Fitting a nanobody to a bacterial RNA-binding S4 domain-containing protein

The site on this bacterial S4 domain-containing protein mixes acidic side chains, hydrophobic patches and loops with exposed backbone. A binder must cover the nonpolar parts while finding partners for the polar groups it displaces from water. All structures and outcomes here are computed, and none has been confirmed by experiment.

Target: MNDPLKIIAELKEEFVELYKILKFEGLVESGGMAKQIIADGQVIVNGEVETRKRKKIIAGDKIEYSGQSIDVKGKKVKP

Starting nanobody: QVQLQESGGGLVQAGGSLRLSCAASGIILSFYPMAWYRQTPGKQRERIAIIYPGGNTRYVDSVKGRFTISRDDAKNTMYLQMNSLIPEDTAVYYCNLYLTRGGKSSDFWGRGTQVTVSS

Folding the sequences together gives this model.
């Protein structure tokens, strides 16, 4: 809830691939590592384990990795 | 069996420095985000610093600029360098590893090490 270490990730485009957001936020050392931790089931997206490394992440999505929360903000995908 | 053990706490005068260590066994620290928490009596533990597998770090505002979290992968040990200590830093400090695998979460803690900062 009030986690002072919560990350707010702001998108510049309509979406970003899951593994890239982990790298851009500095949570992993490489894109390869990001893909590995996703495939291993270590990443939660919107309350569910996500294993698709290139899952498209959009505004409003919530990502969790080893207790670190990321709220995704920015451009919304039009209905 | 995963075990985490803190050391390096003690009594220090305000303005002084301490370095805390968290030695781990049964797990490779560099594969996971690792954190330091602290707790004063009657309050909840608060996470104050975190280090990620890529080496990136984040801190709460109250310790930013004074505390540095780091990791020595060869020794499987995490550190917290605490500089410019103030009495408000007095607390039990804990190292923590939280992991999720396949939807199951595990939360590992050390026993804690007391830091007391006198004025």
């Amino acid at each position: 809830m009030n986690d002072p270490l919560k990350i707010i990730a702001e998108l510049k485009e309509e979406f970003v691939e899951l593994y890239k957001i982990l790298k851009f936020e500095g949570l992993v050392e490489s894109g390869g590592m990001a893909k590995q931790i996703i495939a291993d089931g270590q990443v939660i997206v919107n309350g569910e384990v996500e294993t698709r490394k290139r899952k498209k992440i959009i505004a409003g999505d919530k990502i969790e990795y080893s207790g670190q929360s990321i709220d995704v903000k920015g451009k919304k995908v039009k209905p | 069996q995963v075990q985490l053990q803190e050391s390096g706490g003690g009594l220090v005068q305000a303005g002084g420095s301490l370095r805390l260590s968290c030695a781990a066994s049964g797990i490779i620290l560099s594969f996971y985000p690792m954190a330091w928490y602290r707790q004063t009596p009657g309050k909840q533990r608060e996470r104050i610093a975190i280090i990620y597998p890529g080496g990136n770090t984040r801190y709460v505002d109250s310790v930013k600029g004074r505390f540095t979290i780091s990791r020595d992968d060869a020794k499987n040990t995490m550190y917290l360098q605490m500089n410019s200590l103030i009495p408000e830093d007095t607390a039990v400090y804990y190292c923590n590893l939280y992991l999720t695998r396949g939807g199951k979460s595990s939360d590992f803690w050390g026993r804690g090490t007391q830091v007391t900062v006198s004025s």

Numbering is sequential along each chain, with no antibody scheme. Substitutions are always in the binder, and each design is made from and compared with the template, the best design so far.

With F31Y+R58H, is predicted binding tightened or loosened?

Result: Loosened, and the model cannot place the binder reliably. In the template, F31 in CDR1 grazes target M33 and Y65, while R58 in CDR2 rests on target I7 and forms a salt bridge with E25. A shorter, mostly neutral histidine probably cannot keep that bridge, though the tyrosine may also contribute.

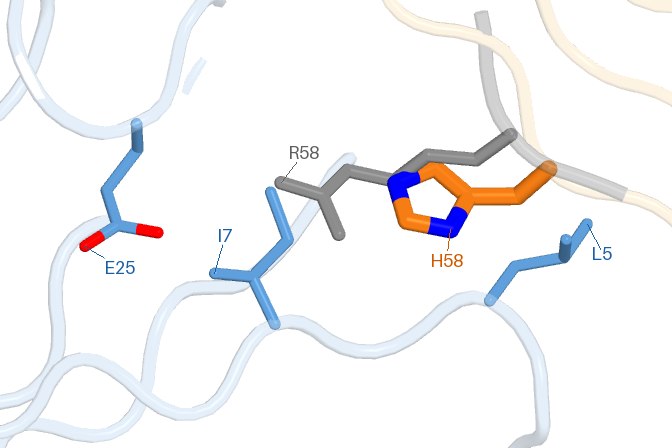
R58H beside target L5, I7 and E25, with the old side chain gray, the new one orange and target residues blue. Only one of the repeated predictions is pictured each time, with dashes for its possible hydrogen bonds; some don't hold up in repeat predictions, and the text doesn't count them.

Does L99R improve complementarity with the target?

Result: No, predicted binding worsens. L99 in CDR3 only brushes target S66, and the arginine variant has no dependable pose. So marginal a contact does little to explain the loss.

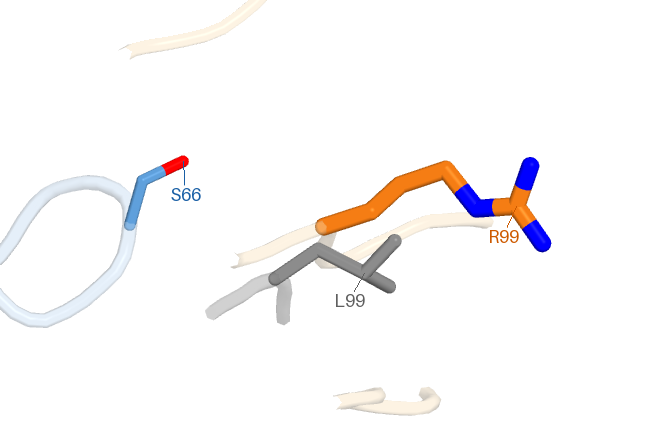
L99R near target S66.

Would P33L+G54D outcompete the template?

Result: No, it is predicted to lose. P33 in CDR1 sits against target Y65 and S66, and G54 in CDR2 skims target L27, V28 and E29. The variant's placement is uncertain. Leucine could crowd the first site, or aspartate could repel target E29.

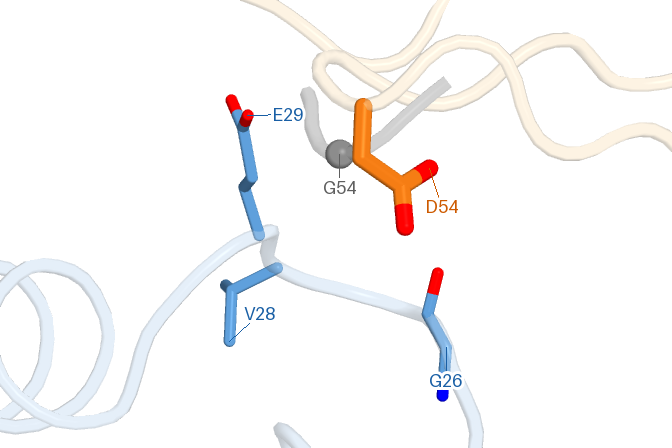
G54D near target G26, V28 and E29.

With G54R, is the modelled grip tighter or looser?

Result: Looser. Arginine might in principle pair with target E29, yet no convincing pose emerges. Position 54 may need glycine's small size or backbone freedom more than a complementary charge.

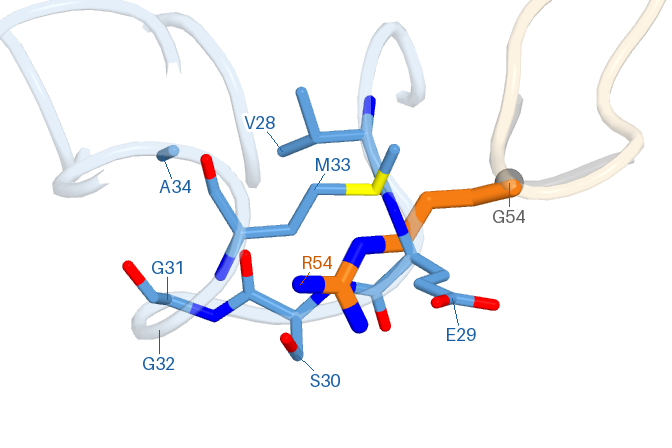
G54R laid onto the template's pose, near target V28, E29 and M33.

Does Y98H+L99A make a better fit?

Result: No, predicted binding is about unchanged, and the template stays. In CDR3, H98 keeps the tyrosine's backbone hydrogen bond to target S66 and its packing on S66 and G67, while A99 makes no lasting contact. Binder T100 gains packing on target Q42, and binder N56 loses packing on target G26. Neither original side chain seems essential.

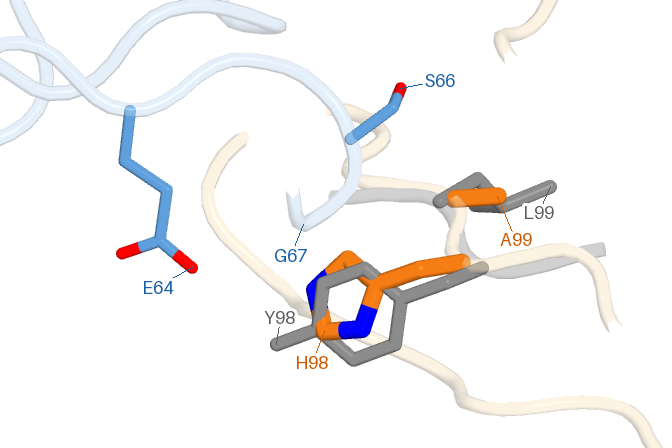
Y98H+L99A with target E64, S66 and G67.

Would P33D beat the template for the target?

Result: No, it is expected to lose heavily, and no reliable pose is found. Aspartate replaces a rigid, nonpolar ring against target Y65 and S66 with a charge that is probably costly to bury.

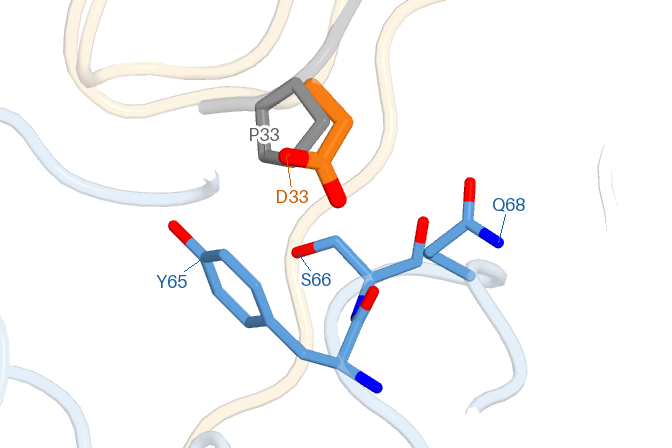
P33D laid onto the template's pose, near target Y65, S66 and Q68.

Does P33Y+Y59F tighten or loosen computed binding?

Result: It loosens it, leaving the binder's position unresolved. Y59 in CDR2 has only a glancing contact with target L5 and loses just a hydroxyl. A bulky ring where proline met target Y65 and S66 is the likelier problem, though this pair cannot establish that.

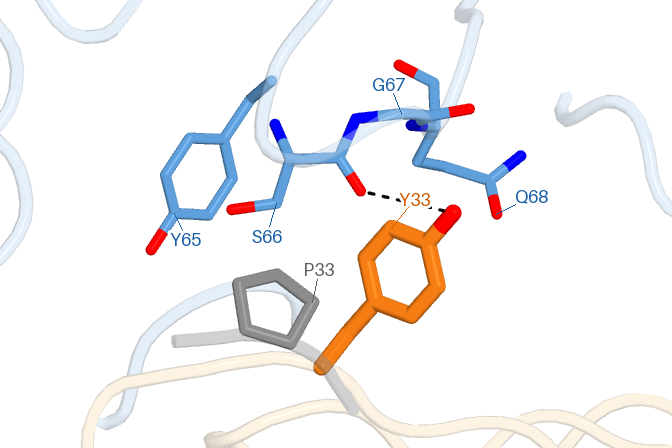
P33Y beside target Y65, S66, G67 and Q68.

Is complementarity improved by Y32T+N56Q?

Result: No, predicted binding worsens. Y32 in CDR1 lightly touches target Q42, and N56 in CDR2 lies against target G26. The variant has no trustworthy pose to show whether losing the ring or lengthening the amide matters more.

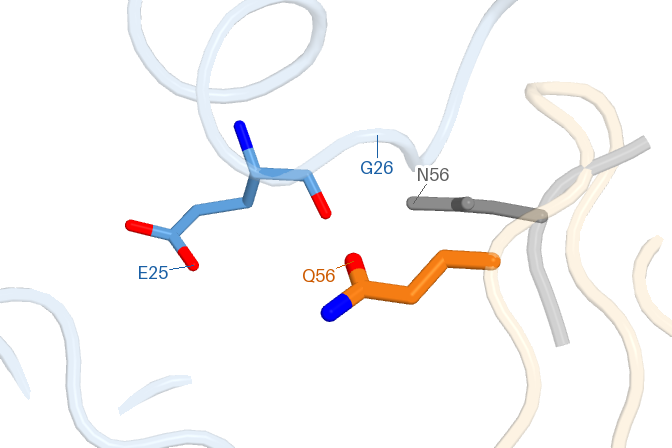
N56Q near target E25 and G26.

Would F31T+Y98K outcompete the template?

Result: Yes, by a wide predicted margin, and it becomes the template. Where F31 only grazed the target, T31 packs on M33 and makes a backbone hydrogen bond to Y65. K98 preserves the tyrosine's contacts with target S66 and G67. Binder framework residue R47 gains a hydrogen bond to the target backbone at G67, and binder N56 trades packing on target G26 for a hydrogen bond to its backbone. The pair seems to seat the binder better, but this design alone cannot divide the credit.

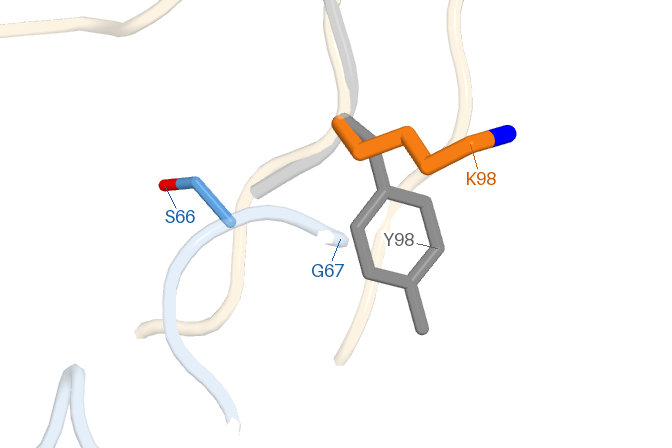
Y98K beside target S66 and G67.

With N56E, is predicted binding tightened or loosened?

Result: Greatly loosened, with no settled pose. Asparagine's amide can donate a hydrogen bond to the backbone of target G26. Glutamate cannot, and it would bring negative charge close to target E25.

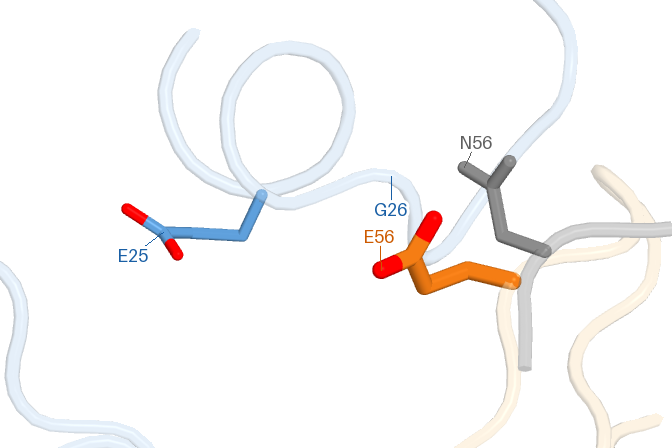
N56E near target E25 and G26.

Does N56Y complement the target better?

Result: No, modelled binding is much worse. Tyrosine loses the hydrogen bond to target G26 and only skims E25 and G26. The binder shifts, and its R47 loses the bond to target G67. Together with the glutamate variant, this suggests that position 56 needs a compact hydrogen-bond donor.

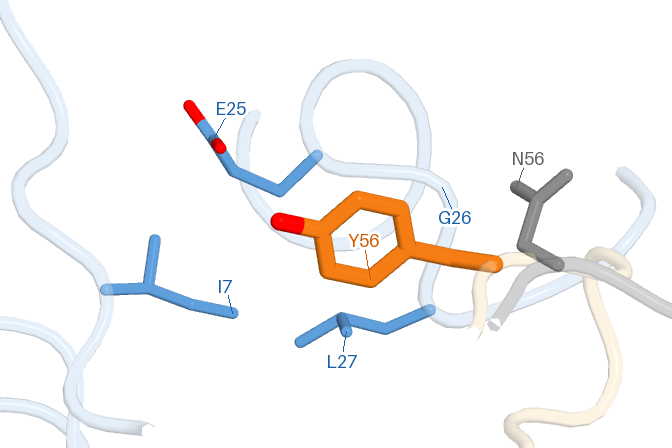
N56Y among target I7, E25, G26 and L27.

Would G54V+T100D win against the template?

Result: No, it is predicted to fall far behind and cannot be placed with confidence. G54 lies just within reach of target E29, and T100 in CDR3 packs on target I44. Valine may strain a glycine position, and aspartate is a poor partner for isoleucine, so either could be responsible.

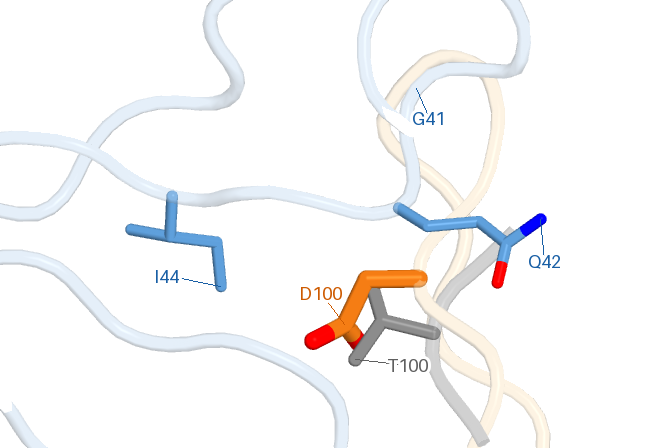
T100D near target G41, Q42 and I44.

With T31F, is the expected hold tighter or looser?

Result: Much looser. This reversion keeps K98, so it isolates threonine as important in this template. Phenylalanine still packs on target M33 and keeps the backbone hydrogen bond to Y65, so the contacts do not explain the gap. The smaller residue may simply fit more comfortably.

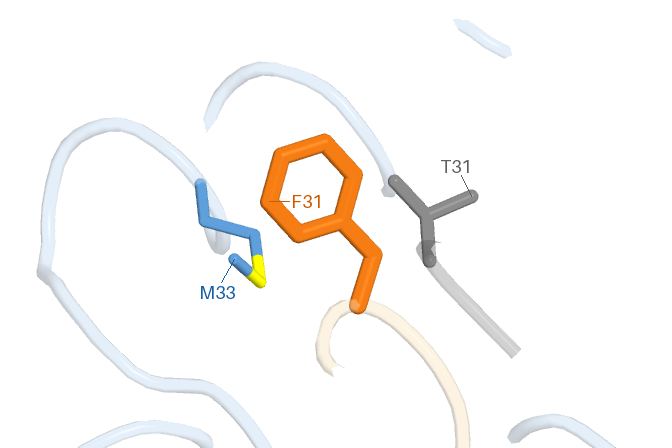
T31F beside target M33.

Does P53M improve the fit?

Result: No, computed binding worsens. P53 in CDR2 rests on target M33, whereas methionine reaches target V28 and Y65 as well. The wider contact brings no benefit, perhaps because proline's rigidity holds the loop in shape.

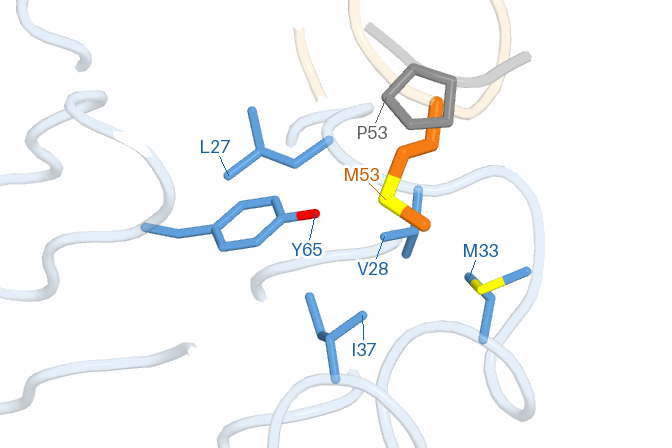
P53M among target V28, M33 and Y65.

Would P33T outcompete the template?

Result: No, it is expected to lose by a long way. Threonine keeps the contact with target S66 but loses Y65. Proline rings often stack well against aromatic rings, which may be why even a replacement of similar size falls short.

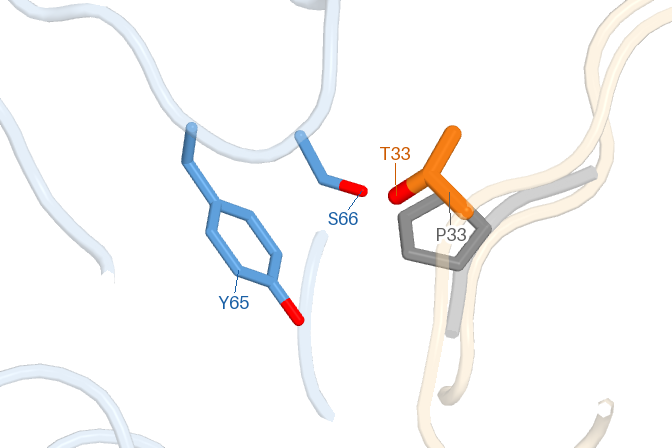
P33T beside target Y65 and S66.

Does P33V+G103Q tighten or loosen predicted binding?

Result: It loosens it sharply, with no clear pose. Valine keeps position 33 nonpolar but lacks the ring that met target Y65 and S66. Glutamine adds bulk in CDR3 where G103 skirted target G41 and V49. The effects cannot be separated, although every design replacing P33 has fared worse.

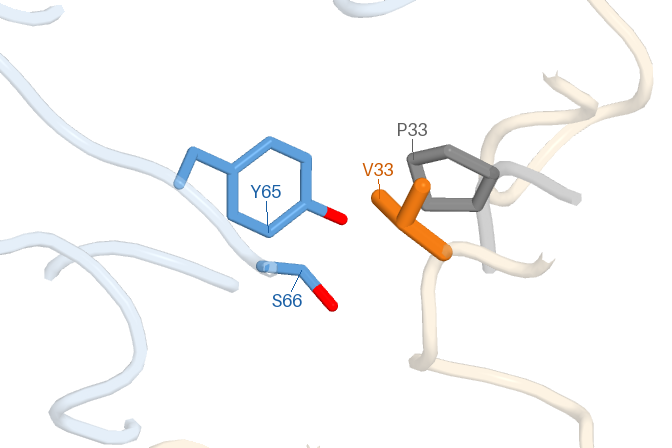
P33V beside target Y65 and S66.

Is complementarity better with T100N?

Result: No, predicted binding declines. Threonine packs on target I44, while asparagine lies against target Q42 instead. Threonine's methyl group plausibly suits this edge of the site better than a more polar amide.

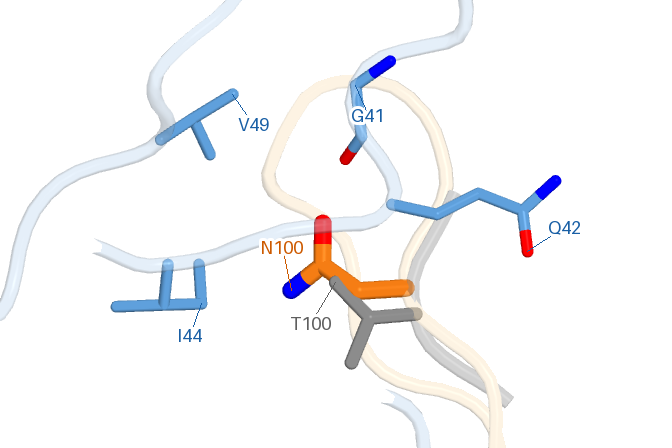
T100N among target G41, Q42, I44 and V49.

Would Y59G beat the template?

Result: Yes, it is predicted to win, and it becomes the template. Tyrosine and glycine both make only faint contact with target L5, so the contacts offer no explanation. Removing the ring may let neighboring binder residues R58 and V60 settle more favorably.

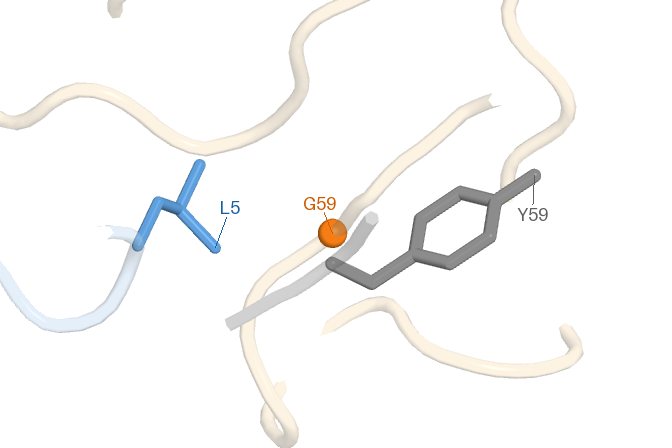
Y59G near target L5.

With S30G+T57A, is modelled binding tightened or loosened?

Result: Seemingly neither, so the template stays. Neither position 30 in CDR1 nor position 57 in CDR2 touches the target consistently, before or after. Binder T31 gains packing on target I37 and a backbone hydrogen bond to Q42, without a clear benefit.

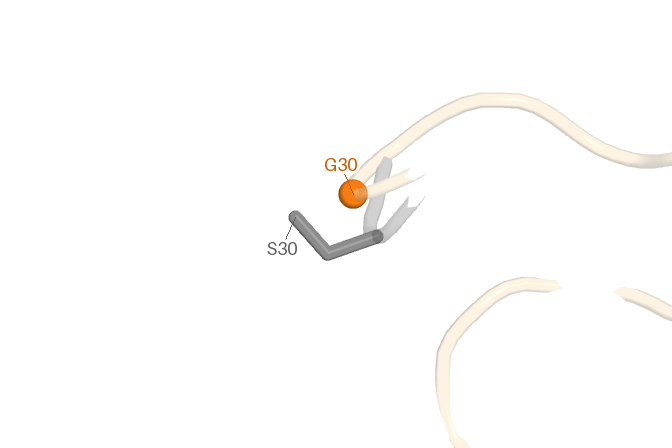
S30G, with no target residue close enough to be drawn.

The best design overall carries F31T+Y98K+Y59G. It is predicted to bind far better than the starting nanobody, with moderate confidence in its interface.

Final nanobody: QVQLQESGGGLVQAGGSLRLSCAASGIILSTYPMAWYRQTPGKQRERIAIIYPGGNTRGVDSVKGRFTISRDDAKNTMYLQMNSLIPEDTAVYYCNLKLTRGGKSSDFWGRGTQVTVSS

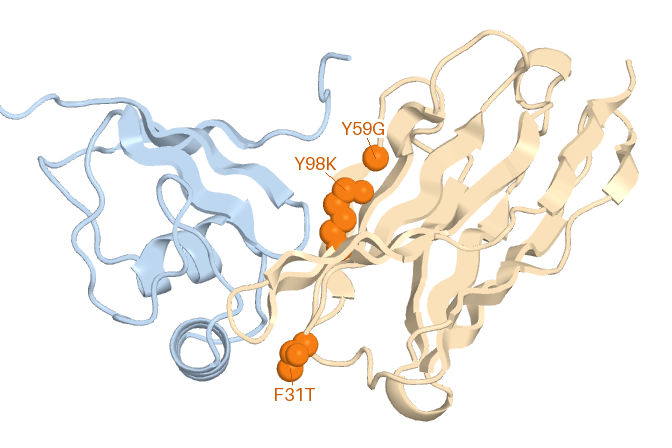
The final complex, with the target pale blue, the binder pale orange and side chains that differ from the start as orange spheres.

The predictions favor a binder that meets target Y65, S66 and G67 with compact residues and hydrogen bonds involving the backbone. That means threonine rather than phenylalanine at binder position 31, and proline at 33. Position 98 makes the same contacts as tyrosine, histidine or lysine. The best design has lysine, though its separate contribution is unknown.

In CDR2, the predictions favor rigid P53 against target M33, glycine at 54 and 59, and asparagine at 56 to bond with the backbone of target G26. In CDR3 they favor threonine at 100, which ends up against target Q42.

The final model also pairs binder R58 and R47 with target E25 and D3. Binder Y52 packs on target L27 and hydrogen-bonds to Q68, while binder I50 and V60 cover target L5. None of these binder residues was varied alone, so their importance is inferred from the structure.

The changes to avoid, by these predictions, are replacing P33 or P53, adding bulk at 31, 54 or 56, placing an acid at 33 or 56, and putting arginine at 99. Extra contacts alone are a poor guide to predicted binding at this site.